Designing a minibinder against a GyrI-like protein

How can a small helical protein cover a surface where oily and aromatic side chains lie beside charged ones? Burying nonpolar groups is generally favorable, but taking a charge out of water is costly unless it finds a partner. A site on a GyrI-like domain-containing protein from Bacillaceae poses this problem for a 70-residue binder.

Target sequence: MKHTIVERDAFQVAGIKKEISCDNEDKDIQLLWGEATKSGIADLLVQLNNGQINGLLAIYDNYNETQNTWDYWIATQFHGNVPDELSSFEVPPSRWVVFEVHGLIPEAIENVWKQIDSGWLPSNGYETADIASLEVYKEFYPYHSDSYSEIWVPIR

Starting binder: MFDEFYDLAESMDDDMTDEDFEEKVEEFEELVEELGLDPESSPSVMFLFIFLYWTYLYKKRQKKKREKKQ

Every structure and every change in binding here comes from computation, not measurement. Each mutant is made from, and compared with, the template, meaning the best binder so far. Binder positions 43 to 61 lie in its third helix, which supplies most of the interface.

1. Q: Does mutating isoleucine 50 to valine and tyrosine 58 to phenylalanine damage binding? A: It does; predicted binding suffers. In the template, Ile50 rests on target Trp33 and Tyr137, and Tyr58 on target Asp26 and Lys27. The mutant sheds a methylene and a hydroxyl and cannot be placed reliably, so neither loss can be singled out.

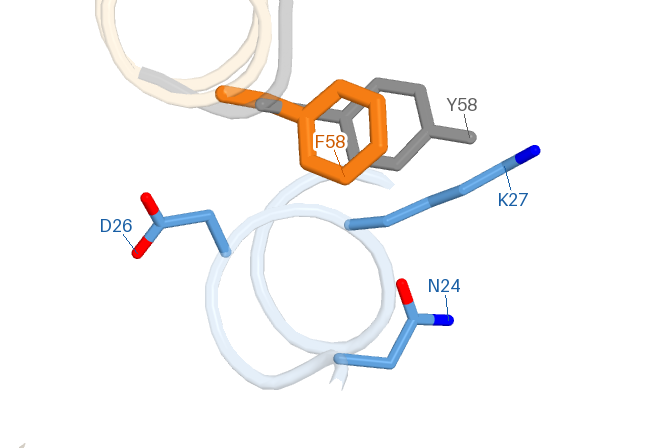
Tyrosine 58 to phenylalanine near target Asp26 and Lys27, with the old side chain gray, the new one orange and target residues blue. Each close-up shows one of several predicted models, with close polar atoms joined by dashes; a bond that most other predictions lack is treated as absent in the text.

2. Q: Should phenylalanine 49 to tyrosine count as a gain-of-binding mutation? A: No, predicted binding is neutral. The ring keeps target Tyr143 and exchanges target Ile105 for Pro142, while binder Met46 loses its backbone hydrogen bond to target Phe140. A similar ring seems an adequate substitute. The template stays.

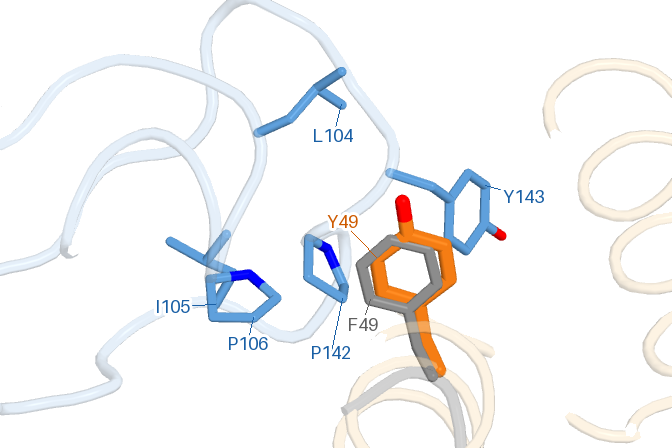
Phenylalanine 49 to tyrosine, with target Ile105, Pro142 and Tyr143.

3. Q: What is the expected effect of serine 44 to histidine? A: Essentially none. Serine only grazes target Thr37 and Asp43, whereas histidine hydrogen-bonds to that aspartate. The bond may merely replace one with water, and the mutation is not kept.

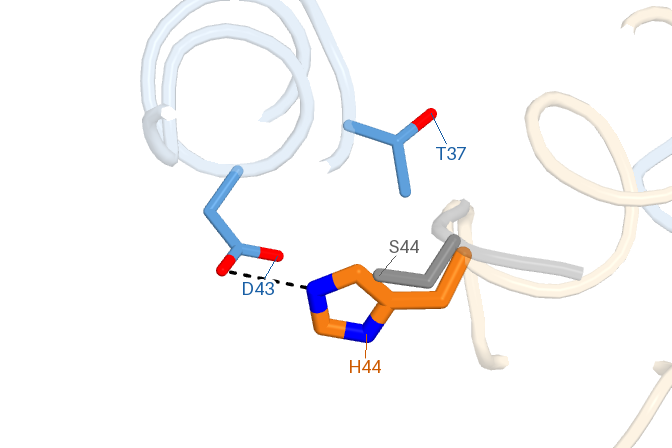
Serine 44 to histidine, with target Thr37 and Asp43.

4. Q: Do serine 41 to methionine and isoleucine 50 to phenylalanine harm binding? A: They do; modelled binding weakens. Binder Ser41, in a loop, originally just brushes target Phe140. A rigid ring at 50 may crowd target Trp33 and Tyr137, but with two mutations and no dependable model of the complex, that remains a guess.

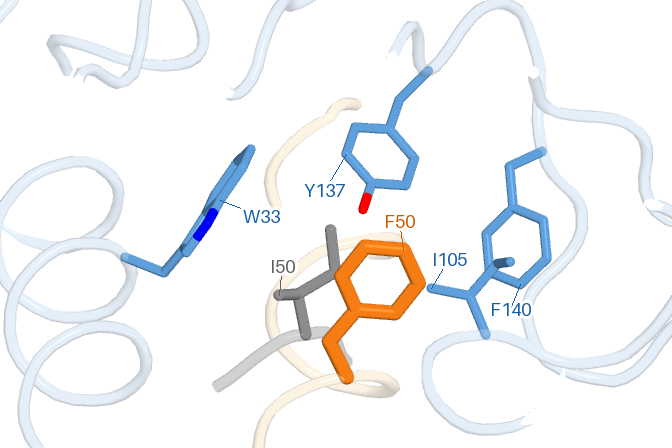
Isoleucine 50 to phenylalanine, with target Trp33 and Tyr137.

5. Q: Is tyrosine 53 to alanine a gain-of-binding mutation? A: Yes, the predicted gain is large. Alanine keeps target Pro106 but gives up packing and a hydrogen bond with target Glu110. Meanwhile binder Phe21 and Val25, in the second helix, reach target Leu104, and binder Met46 meets target Glu139. Removing the bulky ring probably lets the binder settle more snugly. This becomes the template.

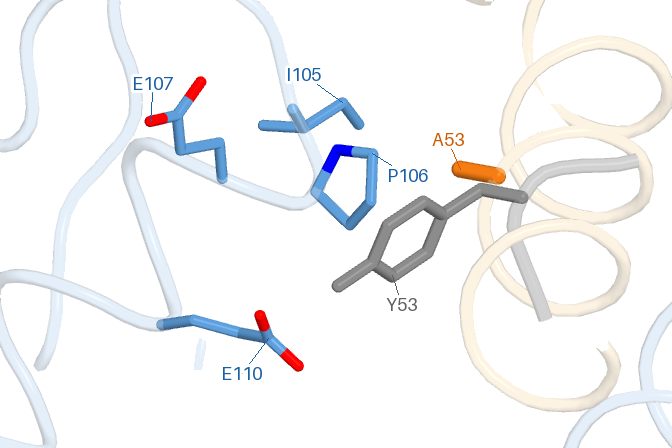
Tyrosine 53 to alanine, with target Pro106 and Glu110.

6. Q: What should we expect from phenylalanine 2 to tyrosine with leucine 57 to lysine? A: Little change in predicted binding. Lys57 keeps leucine's contacts with target Pro106 and Glu110 and forms salt bridges to target Asp26 and Glu110. Near the binder's N-terminus, Tyr2 largely withdraws from target Gly34, Thr37 and Lys38, though binder Tyr6 picks up the glycine and lysine. Gains and losses may cancel, and the template stands.

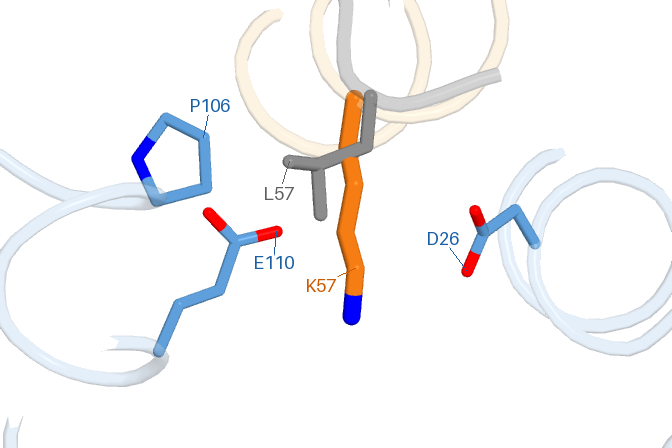
Leucine 57 to lysine, with target Asp26, Pro106 and Glu110.

7. Q: Is binding damaged by serine 42 to proline with methionine 46 to phenylalanine? A: It is; computed binding falls. Loop position 42 loses its light touch on target Phe140. Binder Phe46 retains target Leu56, Tyr137 and Phe140 and adds Trp33 and Pro142, but loses Glu139 and the backbone hydrogen bond to Phe140. Either the stiffer loop or the larger side chain could be responsible.

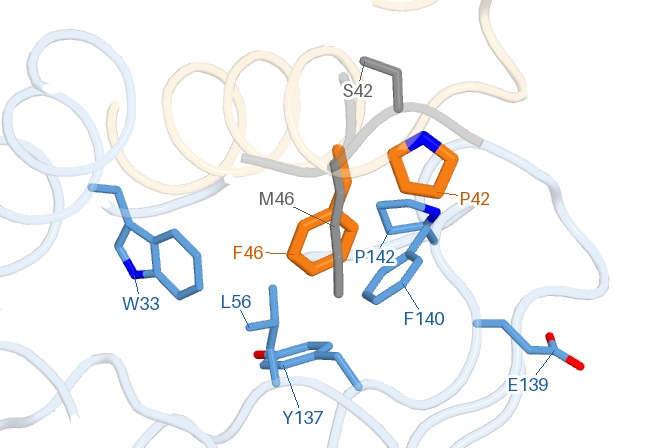
Methionine 46 to phenylalanine and serine 42 to proline, with target Leu56, Tyr137 and Phe140.

8. Q: Do leucine 48 to asparagine and phenylalanine 51 to methionine make a gain-of-binding mutant? A: No, it is predicted to lose binding. Asn48 scarcely reaches target Thr37, which leucine covers, and Met51 keeps target Gln30 and Gly34 but loses Trp33. A new salt bridge from binder Glu10 to target Lys27 apparently cannot repay the lost nonpolar packing.

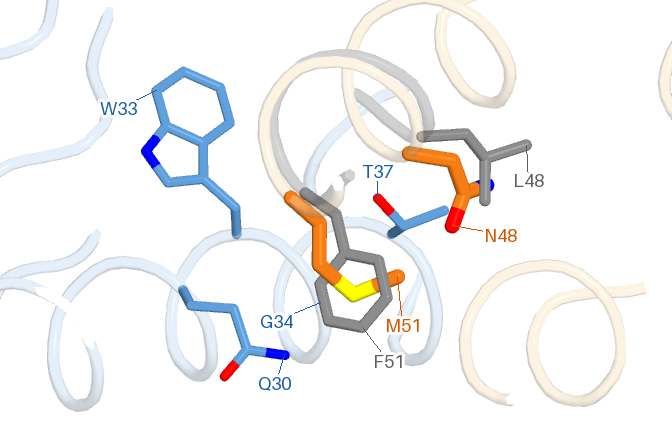
Phenylalanine 51 to methionine and leucine 48 to asparagine, with target Trp33 and Thr37.

9. Q: In brief, what do proline 43 to histidine and phenylalanine 49 to leucine do? A: They are expected to diminish binding sharply. In the template, Pro43 nestles against target Ala42, Asp43, Val46 and Phe140, and Phe49 against target Ile105, Pro142 and Tyr143. Two packing points change together, and no trustworthy pose emerges to show which matters more.

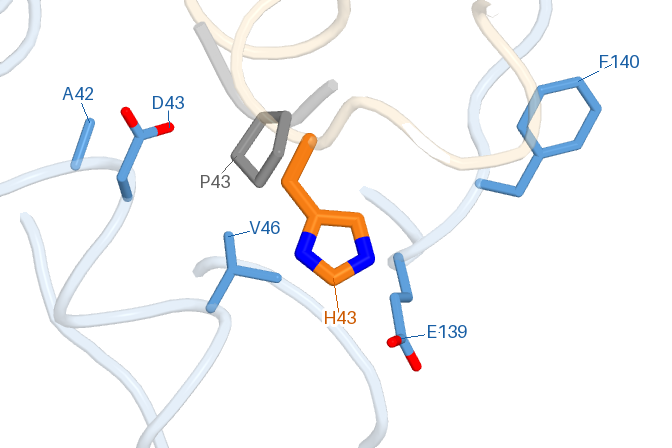
Proline 43 to histidine, with target Ala42, Asp43 and Val46.

10. Q: Does phenylalanine 49 to asparagine damage binding? A: It does, severely, in the prediction. The binder's placement becomes uncertain, this time from a single mutation. A small polar amide is probably a poor cover for the largely nonpolar patch of target Ile105, Pro142 and Tyr143.

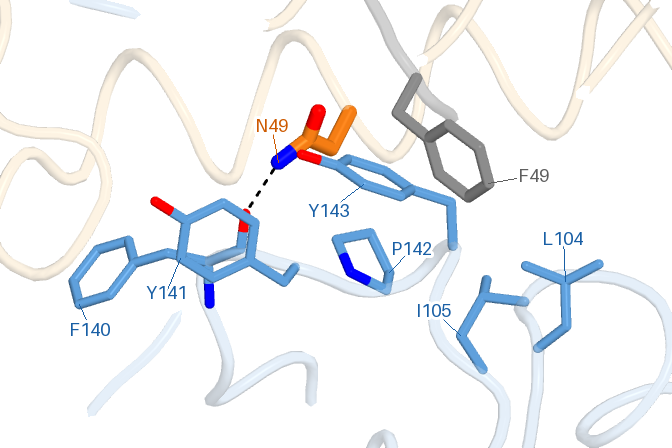
Phenylalanine 49 to asparagine, with target Ile105, Pro142 and Tyr143.

11. Q: Does the binder gain from proline 39 to tryptophan with proline 43 to methionine? A: No, modelled binding declines. In the binder's loop, Trp39 keeps target Tyr141 and adds Tyr143. Met43 keeps target Val46 but leaves Ala42, Asp43 and Phe140 for Asn49 and Gly55. Prolines restrict the backbone, so losing both may loosen the start of the third helix.

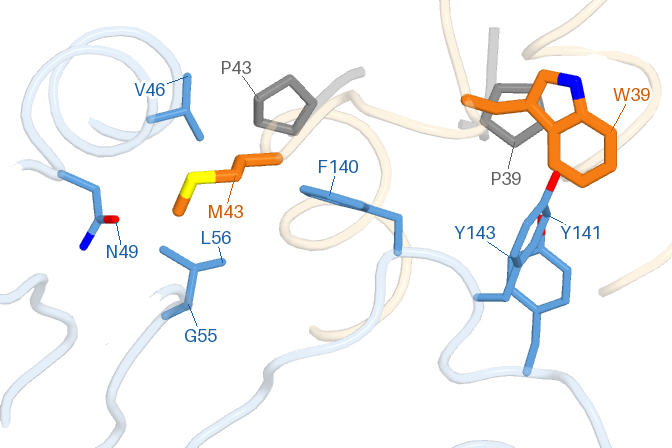
Proline 43 to methionine and proline 39 to tryptophan, with target Val46, Tyr141 and Tyr143.

12. Q: What is the expected effect of phenylalanine 49 to tryptophan? A: Weaker binding is expected. The indole touches target Leu104 in place of Ile105, Pro142 and Tyr143, and binder Tyr56 loses target Pro106. Since tyrosine is tolerated here, the double ring is probably too large.

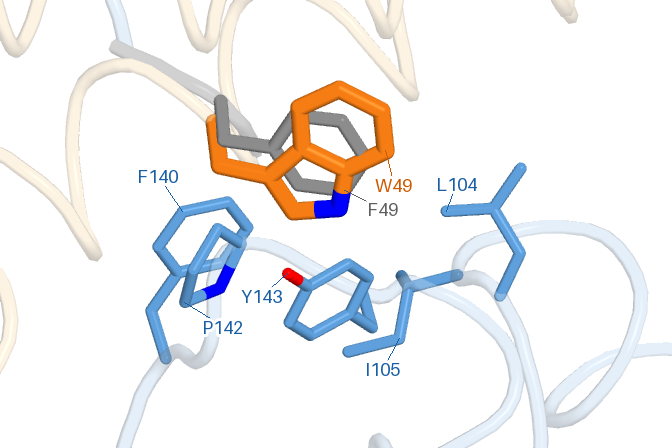
Phenylalanine 49 to tryptophan, with target Leu104, Ile105, Pro142 and Tyr143.

13. Q: Do tryptophan 54 to glutamine and leucine 57 to lysine impair binding? A: They don't; predicted binding improves. Gln54 keeps target Ile29, Gln30 and Trp33 while releasing Asp26, and Lys57 lies on target Pro106 and Glu110 as leucine does. Binder Lys60 gains a salt bridge to that glutamate, and binder Ala53 reaches target Ile105. Slimmer or more polar side chains may suit this acidic edge, though neither mutation is tested alone. Both enter the template.

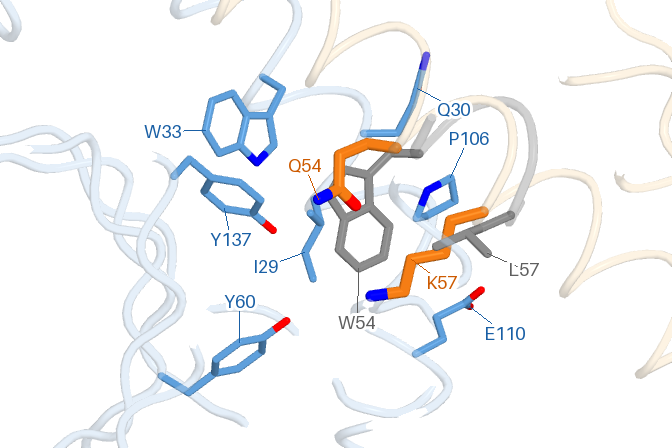
Tryptophan 54 to glutamine and leucine 57 to lysine, with target Gln30, Trp33 and Glu110.

14. Q: Should phenylalanine 51 to histidine with tyrosine 56 to isoleucine be considered a gain? A: No, computed binding drops. His51 hydrogen-bonds to target Gln30 and still meets Trp33 and Gly34, while Ile56 retains target Pro106. Binder Phe2 slips off target Gly34 and Lys38, and binder Phe47 off target Leu45. The contacts at the mutated positions do little to explain the drop.

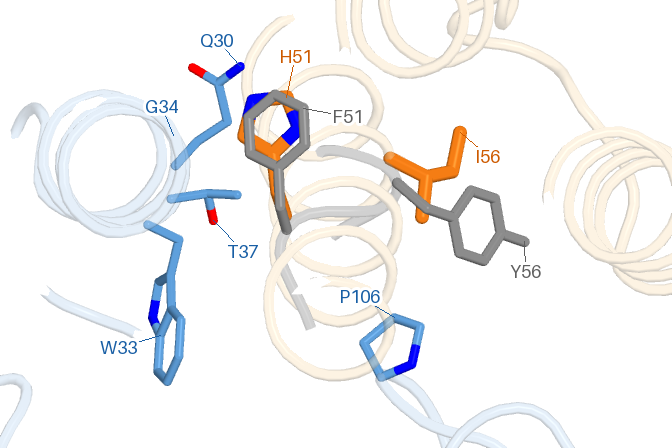
Phenylalanine 51 to histidine and tyrosine 56 to isoleucine, with target Gln30, Trp33 and Pro106.

15. Q: How is phenylalanine 49 to threonine expected to affect binding? A: It is expected to diminish it greatly. Threonine touches target Tyr141, Pro142 and Tyr143, with a backbone hydrogen bond to the last, but abandons Leu104 and Ile105. Binder Phe21 and Val25 also leave target Leu104. The short side chain seems unable to span both target loops.

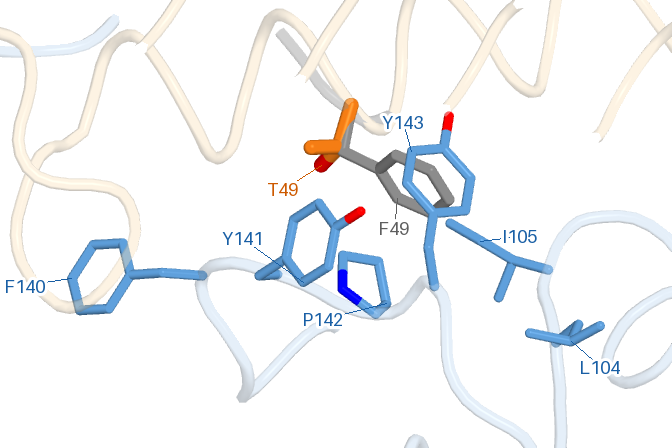
Phenylalanine 49 to threonine, with target Leu104, Ile105, Pro142 and Tyr143.

16. Q: Do alanine 9 to isoleucine and isoleucine 50 to methionine damage binding? A: They don't; modelled binding strengthens. Position 9, in the first helix, makes no lasting target contact before or after, and Met50 keeps target Trp33 and Tyr137. Binder Tyr6 replaces Phe2 on target Thr37 and Lys38, and binder Pro43 regains target Ala42. Flexible methionine may fit the rings better, or Ile9 may shift the first helix. Both are kept.

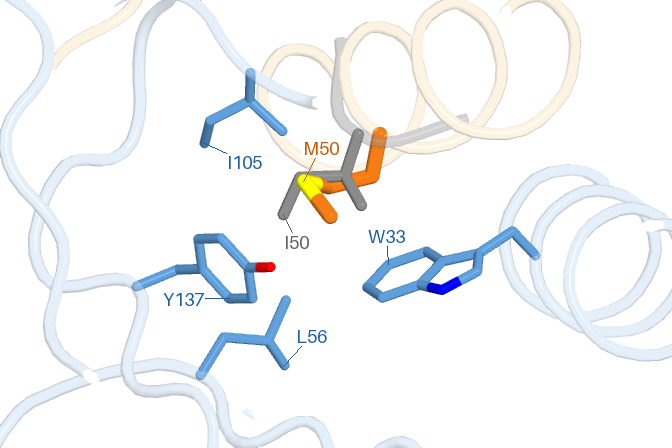
Isoleucine 50 to methionine, with target Trp33 and Tyr137.

The best design overall is mutant 16, carrying Ile9, Met50, Ala53, Gln54 and Lys57. It is predicted to bind far better than the starting binder, with a confidently modelled interface.

Final binder: MFDEFYDLIESMDDDMTDEDFEEKVEEFEELVEELGLDPESSPSVMFLFMFLAQTYKYKKRQKKKREKKQ

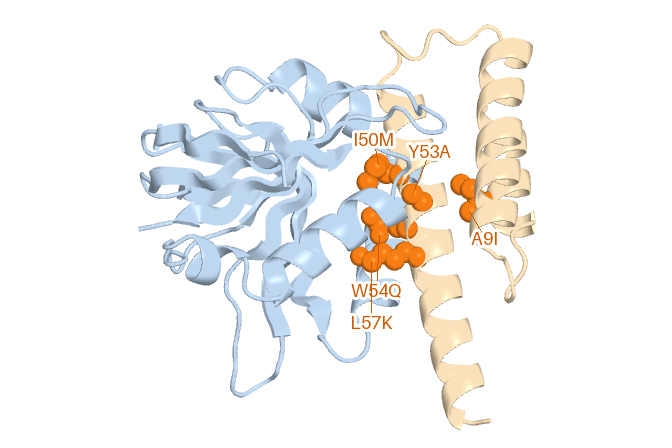
The final complex, with the target pale blue, the binder pale orange and the changed side chains as orange spheres.

What does this target want? The predictions favor a helix with a nonpolar center. Binder Met46, Phe47, Met50 and Phe51 together cover target Trp33, Leu56 and Tyr137, with binder Pro43 and Leu48 alongside. Phe47 is never varied, and the others change only in pairs, so their individual preferences are less certain.

The clearest preferences are a single six-membered aromatic ring at binder position 49 and a small side chain at 53, beside target Ile105 and Pro106. Farther along, the favored design is polar, with Gln54 by target Gln30, and Lys57 and Arg61 forming salt bridges to target Asp26.

The predictions argue against small polar residues or tryptophan at 49, tyrosine's bulk at 53 and, more tentatively, replacing Pro43. An added hydrogen bond or salt bridge does not by itself promise better predicted binding, especially when packing is lost.